The starting design is a nanobody that sits against the bacterial enamine deaminase RidA, reaching a patch of loops and helices with all three CDRs and part of its framework.

Target sequence: MIRRVTSPHVPEPPPERWSNCLVSDGIAYVSGMTARGTDPAQLAKMDEYEQAKLIFNKIKGMVEAAGGAMADVVKVTIYVTNIKNNTKVWKARAEFFTGDFPASTLVEVSALAAPEILVEIEAIAHIGKGKR

Starting nanobody: EVQLVESGGGLVQPGGSLRLSCTASGMISKFYYMGWYRQAPGNQRELAATIYSFGLTIYADSVKGRFTISRDKNTVYLQMNSLKPEDTAVYYCHLGTFSPSGVQKYYWGQGTQVTVSS

The predicted pose of the binder on its target:
Amino acid sequence: MIRRVTSPHVPEPPPERWSNCLVSDGIAYVSGMTARGTDPAQLAKMDEYEQAKLIFNKIKGMVEAAGGAMADVVKVTIYVTNIKNNTKVWKARAEFFTGDFPASTLVEVSALAAPEILVEIEAIAHIGKGKR
Amino acid sequence: EVQLVESGGGLVQPGGSLRLSCTASGMISKFYYMGWYRQAPGNQRELAATIYSFGLTIYADSVKGRFTISRDKNTVYLQMNSLKPEDTAVYYCHLGTFSPSGVQKYYWGQGTQVTVSS
């Protein structure tokens, strides 16, 4: 059975768009998260570090709502609009993981959902399988 | 319907302190962020401080180390220490949230005046 998960810390999309998180066979699939939801004037001034920090907070909230912890995250996929700023995303990531970090892909894309959105991150977690 | 009620503004000498508060009434049980913007005469409204539902805080560079944002349920506080004349502004409470259908909603208070002058 596939279970939809929501979190009080992660805005839900309008109906009939997507699920932020689905759990199947103990594996949480977390949709690509962005800094959307921040005041637009603030968002326009946020760099990749600030956006990634918000995003990892959303992923953490979603994984915890699924019954897990960030240690359960086995894969992240990171999309940026400017690869030259990848170290800012790495700085934010380091604030959310310890020990063996998740497997990772980071790539540049020509655009994300809006010009002010610089970073999008999706994640896969194996609930309860991370070191405690 | 959400209403934001601010208090705590006033006149203070340079180096002094003030504590602003903002209570969201009629509010849904969850918000995404709350915070304070400020606007000095002739200037654009600018961020002073924000606190997110998960506890992350963000400060404008001009207030870091002097201002502290905190939250107790649906009330947000701004402790302003070591006040300078350039902190003189109308301070607006600001709240971002989402409706049950996922639509983004923004709310603003009416503002409270802070004046730093000898």

Residues are numbered sequentially along each chain, not by an antibody scheme. CDR1 and CDR3 gather around the target's P11 and its G37 to P40 stretch, while CDR2 lies against H9 and the helix carrying K53, L54 and N57. All structures and binding outcomes here are computed predictions, not measurements. Each trial makes one replacement in the reference, the best nanobody so far.

Is Y32→F worth carrying forward? Yes, it is predicted to boost binding, and it becomes the reference. In CDR1, Y32 rests against the target's P11, G37 and K58. Phenylalanine keeps those contacts and adds T38, and the binder's Y52 also settles against T38. Dropping the hydroxyl may let the ring fit more snugly.

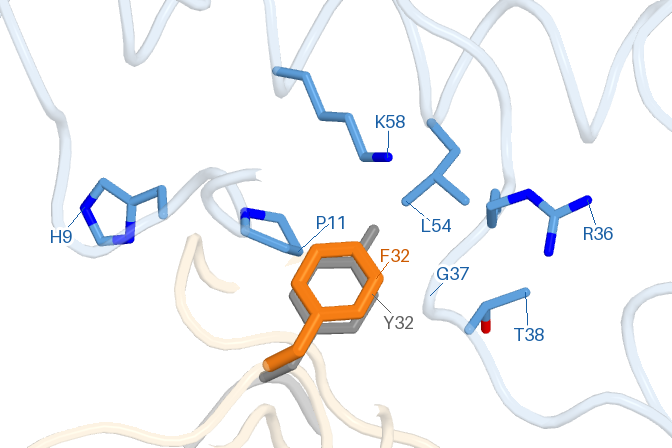
Y32→F, with the old side chain in gray, the new one in orange and target residues, including P11, G37, T38 and K58, in blue. Each close-up shows one of several predicted models, with close polar atoms joined by dashes; the text counts only contacts that most of the models share.

Does binding get worse or better with S101→D? Most likely neither, according to the prediction, so the reference stays. This CDR3 serine only grazes the target's P14 and P15, and aspartate grazes just P14, apparently too far out to matter.

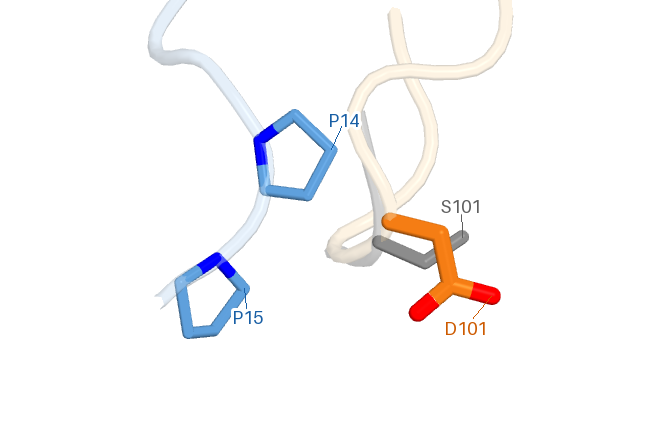
S101→D beside the target's P14 and P15.

How does F54→E look for binding? Very poor: modelled binding deteriorates sharply. In CDR2, F54 lies against the target's H9, L54 and N57. Glutamate keeps H9 and forms a salt bridge with the target's K60, but also comes close to the like charge of E64. The binder's Y37 loses its hydrogen bond to the target's D39 as well. The salt bridge seems unable to repay these costs.

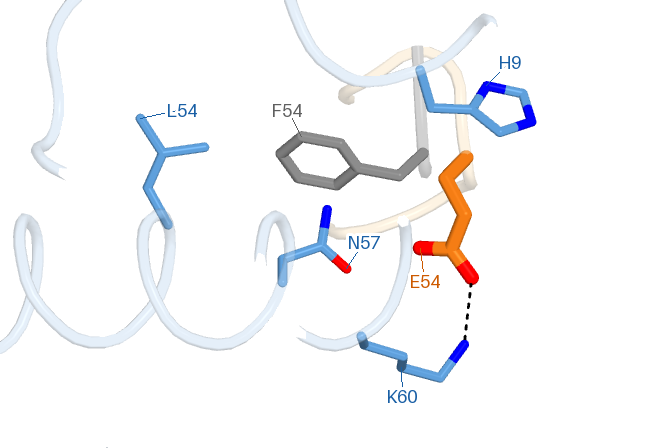
F54→E with the target's H9, L54, N57 and K60.

What affinity change is expected from Y33→H? A decrease. Y33, in CDR1, covers the target's T38 and D39, and histidine trades that for a hydrogen bond to the G37 backbone. The binder's T50 also loses its hydrogen bond to the target's Q42, while F32 and Y52 stop packing against T38. The smaller ring probably leaves this stretch less well held.

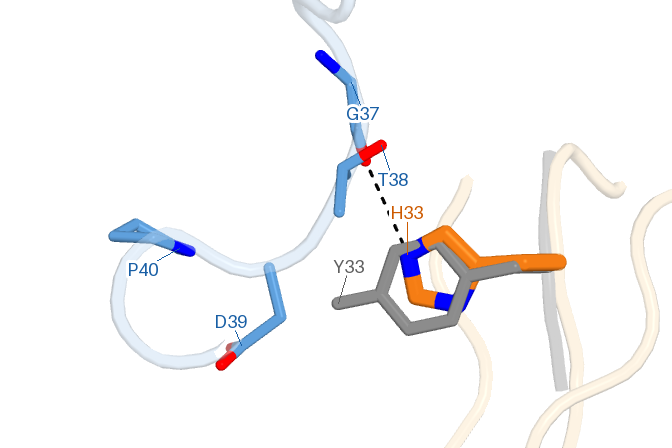
Y33→H along the target's G37, T38, D39 and P40.

Does Y106→I enhance affinity over the reference? No, predicted affinity is comparable, and tyrosine stays. Either side chain at this CDR3 position leans on the target's P40, and with isoleucine the binder's H94 adds packing against D39. The proline appears content with a nonpolar partner, aromatic or not.

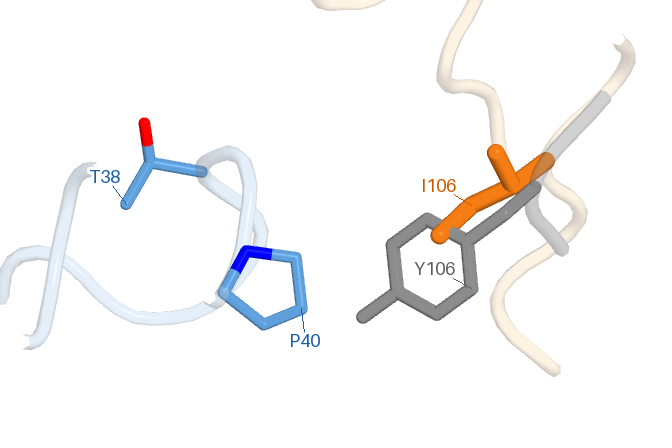
Y106→I near the target's T38 and P40.

Should F32→L be kept? No, it is predicted to undermine binding. Where phenylalanine reaches the target's P11, G37, T38 and K58, leucine touches only P11. Hydrophobicity alone seems insufficient here, since the branched side chain does not span what the flat ring does.

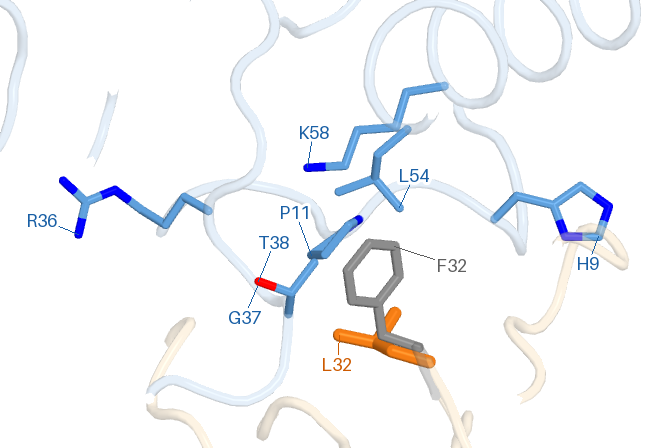
F32→L among target residues including P11, G37, T38 and K58.

Is binding stronger or weaker with Y52→W? Much weaker, the prediction says. Y52, in CDR2, hydrogen bonds to the target's T38 and Q42 and nestles against T38 and L54. Tryptophan loses both bonds and spreads onto G37 and K58, while the binder's F32 loses touch with T38 and K58. The larger ring probably gains its contacts by crowding a useful neighbor.

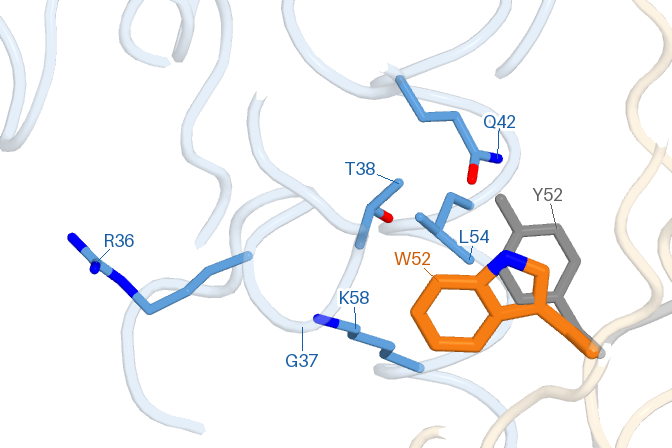
Y52→W among target residues including G37, T38, L54 and K58.

How does Y52→L fare at the same position? Very poorly, with a large drop in predicted binding. Of tyrosine's target partners, leucine retains only L54. The whole nanobody shifts, and its F32 comes away from the target's P11 and K58. This suggests that the ring at position 52 helps set how the binder docks.

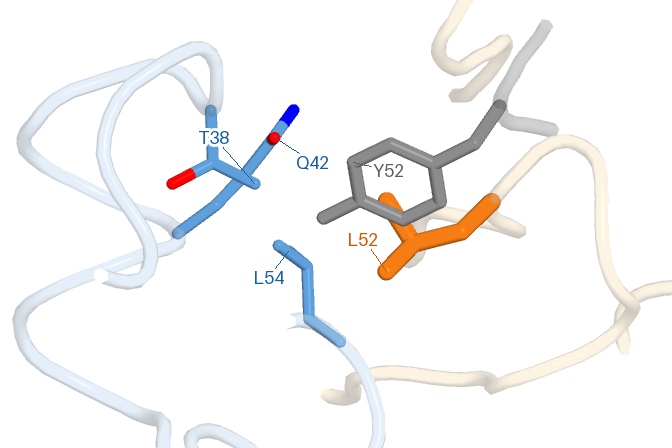
Y52→L with the target's T38, Q42 and L54.

What is I58→M expected to do to affinity? Increase it, and this variant becomes the reference. I58, in CDR2, only brushes the target's Q42 and M46. Methionine settles against both and reaches E50 too, although the binder's Y52 gives up its hydrogen bond to Q42. A longer, more flexible side chain seems to fill space that isoleucine leaves open.

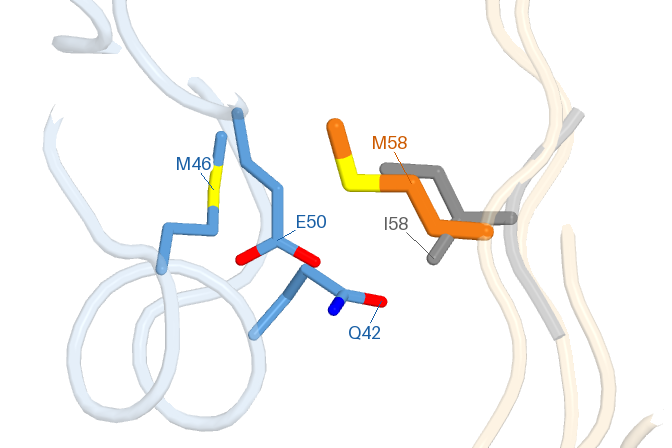
I58→M beside the target's Q42, M46 and E50.

Does Y52→F bind more tightly than this new reference? No, its computed binding is about the same, so tyrosine remains. Phenylalanine loses the hydrogen bond to the target's T38 but still rests against T38 and L54. Set beside tryptophan and leucine, this suggests that the size and shape of the ring matter more than its hydroxyl.

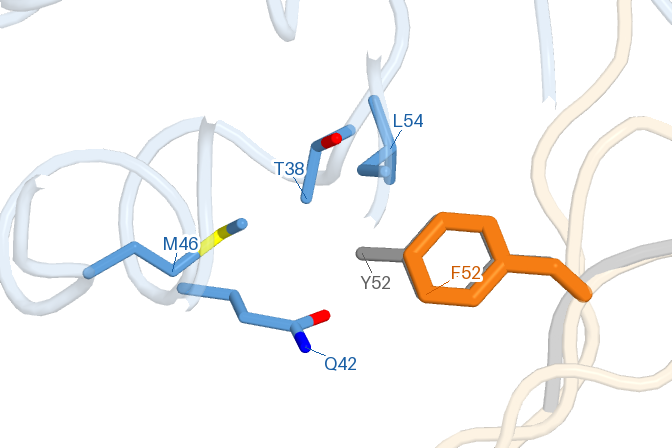
Y52→F with the target's T38, Q42, M46 and L54.

Is S101→D worth adding now that M58 is in place? It is optional: predicted binding is again unaffected, and it is left out. Serine skims the target's P14, and aspartate skims P13, P14 and P15, without a firm contact in either case.

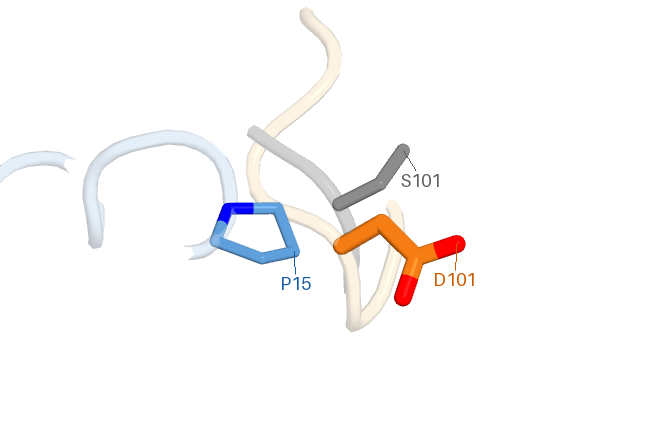
S101→D near the target's P15.

Is the nanobody's grip tighter or looser with K30→I? Looser, going by the prediction. In the reference, this CDR1 lysine has no stable contact with the target, and isoleucine comes only into glancing contact with the target's P8. The binder's Y52 loses its packing against the target's T38, but the contacts offer no clear explanation for the decline.

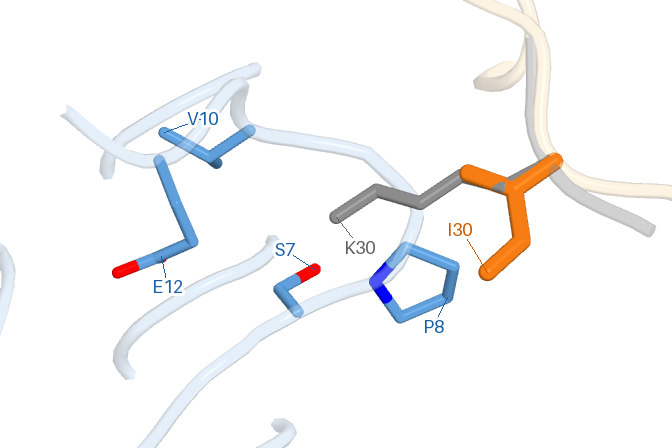
K30→I near the target's S7, P8, V10 and E12.

What is the outlook for L56→F? Poor, as modelled binding deteriorates. Both side chains at this CDR2 position lie against K53 and L54 on the target's helix, so the ring wins no new partner. Meanwhile the binder's F32 loses the target's T38, and M58 loses Q42. The extra bulk may nudge the rest of the interface out of its fit.

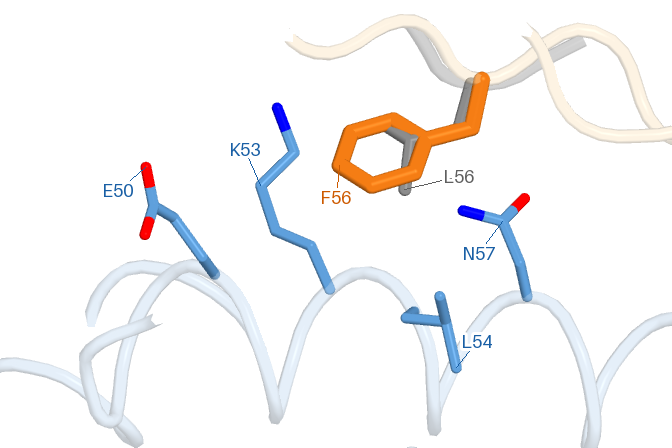
L56→F against the target's E50, K53, L54 and N57.

Which way is affinity expected to move with F32→D? Steeply down. Aspartate abandons the ring's contacts with the target's P11, G37, T38 and K58 and hardly reaches H9. The nanobody changes position, and its S53 and F54 lose their hold on H9. A short, charged side chain is probably a bad match for a spot that rewards broad nonpolar contact.

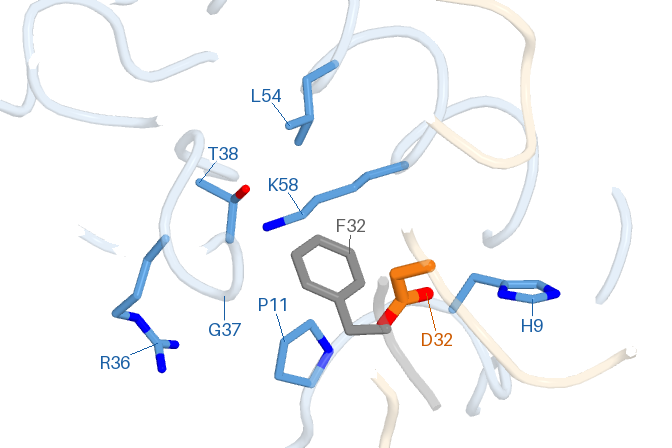
F32→D among target residues including H9, P11, G37, T38 and K58.

Does G102→D improve on the reference? No, predicted affinity is diminished. This CDR3 glycine sits just within reach of the target's E12 and P14, whereas aspartate presses against E12. Bringing two negative charges together may be the cost, and the loop may also miss glycine's flexibility.

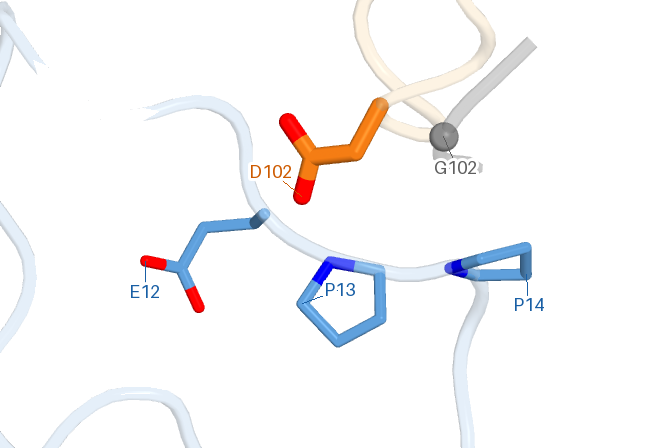
G102→D beside the target's E12, P13 and P14.

Does F54→T deserve a place in the design? No, it is expected to weaken binding. Threonine keeps phenylalanine's contacts with the target's H9 and N57 and even adds a hydrogen bond to N57, though the binder's M58 loses Q42. As with glutamate, a new polar interaction seems a poor substitute for the broad aromatic surface.

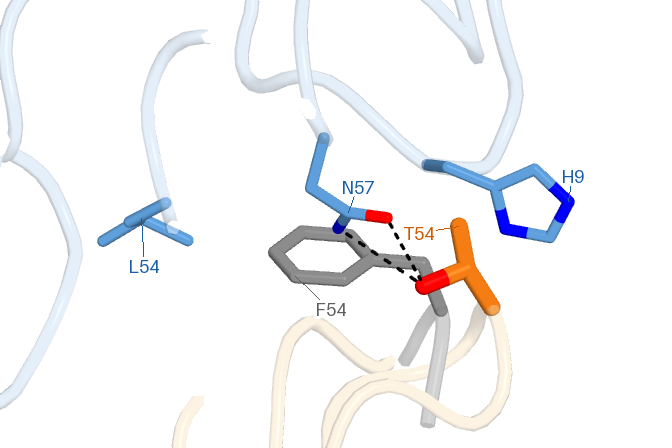
F54→T with the target's H9, L54 and N57.

Will K30→R help or hurt binding? Neither, by the prediction, and lysine stays. Arginine makes faint contact with the target's P8, where lysine has no lasting partner, and the binder's M58 loses Q42. Since isoleucine fares worse, a long, positively charged side chain may suit this position, though the contacts do not show why.

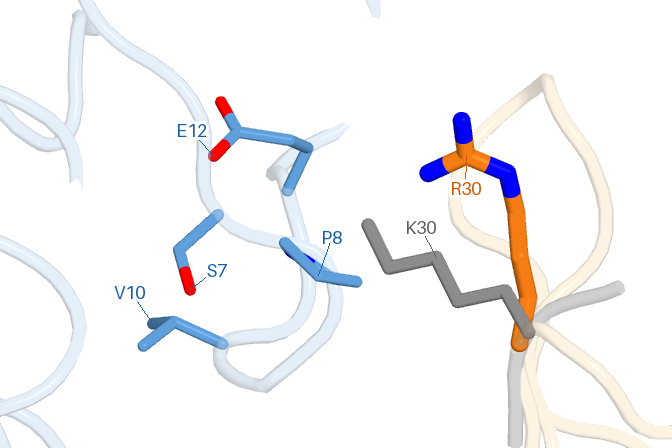
K30→R near the target's S7, P8, V10 and E12.

How does Y33→Q look? Unremarkable, with predicted binding essentially unchanged, so the reference stands. Glutamine replaces tyrosine's packing against the target's T38 and D39 with hydrogen bonds to the D39 backbone and Q42. The binder's Y52 regains its bond to Q42 as T50 loses its own. Unlike histidine, glutamine stays engaged with D39, which may be why it is tolerated.

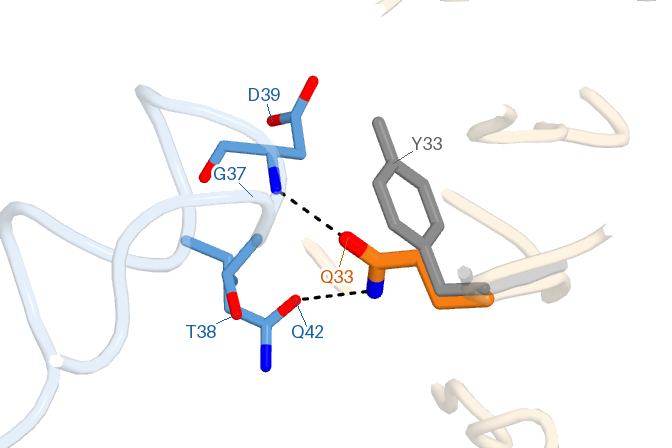
Y33→Q with the target's G37, T38, D39 and Q42.

The best design overall carries Y32→F and I58→M. It is predicted to bind far better than the starting nanobody, and its interface is modelled with confidence.

Final nanobody: EVQLVESGGGLVQPGGSLRLSCTASGMISKFFYMGWYRQAPGNQRELAATIYSFGLTMYADSVKGRFTISRDKNTVYLQMNSLKPEDTAVYYCHLGTFSPSGVQKYYWGQGTQVTVSS

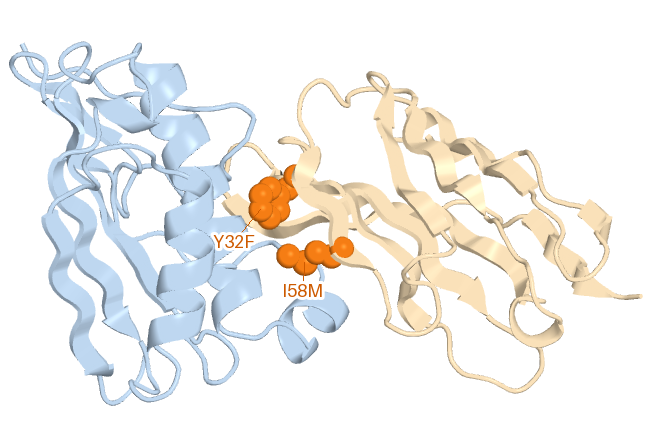
The whole final complex, with the target in pale blue, the binder in pale orange and the changed side chains, F32 and M58, as orange spheres.

What, then, does RidA want from a binder? The predictions favor a core of well-fitted aromatic rings. Binder position 32 does best with phenylalanine, spanning the target's P11, G37, T38 and K58. Position 52 takes tyrosine or phenylalanine against T38 and L54, and position 54 prefers phenylalanine over H9 and N57. Alongside them, methionine at 58 reaches the target's Q42, M46 and E50, and leucine at 56 suits K53 and L54.

Around that core, the models accept tyrosine or glutamine at binder position 33, tyrosine or isoleucine at 106, lysine or arginine at 30, and serine or aspartate at 101. The final design also keeps hydrogen bonds from its Y37 and H94 to the target's D39, from T50 to Q42 and from S53 to H9, although no trial replaces those residues.

The predictions argue against leucine at binder positions 32 and 52, bulkier side chains at 52 and 56, and acidic ones at 32, 54 and 102, as well as isoleucine at 30, histidine at 33 and threonine at 54. Above all, they favor keeping the core rings in place, even when a replacement offers a new hydrogen bond or salt bridge.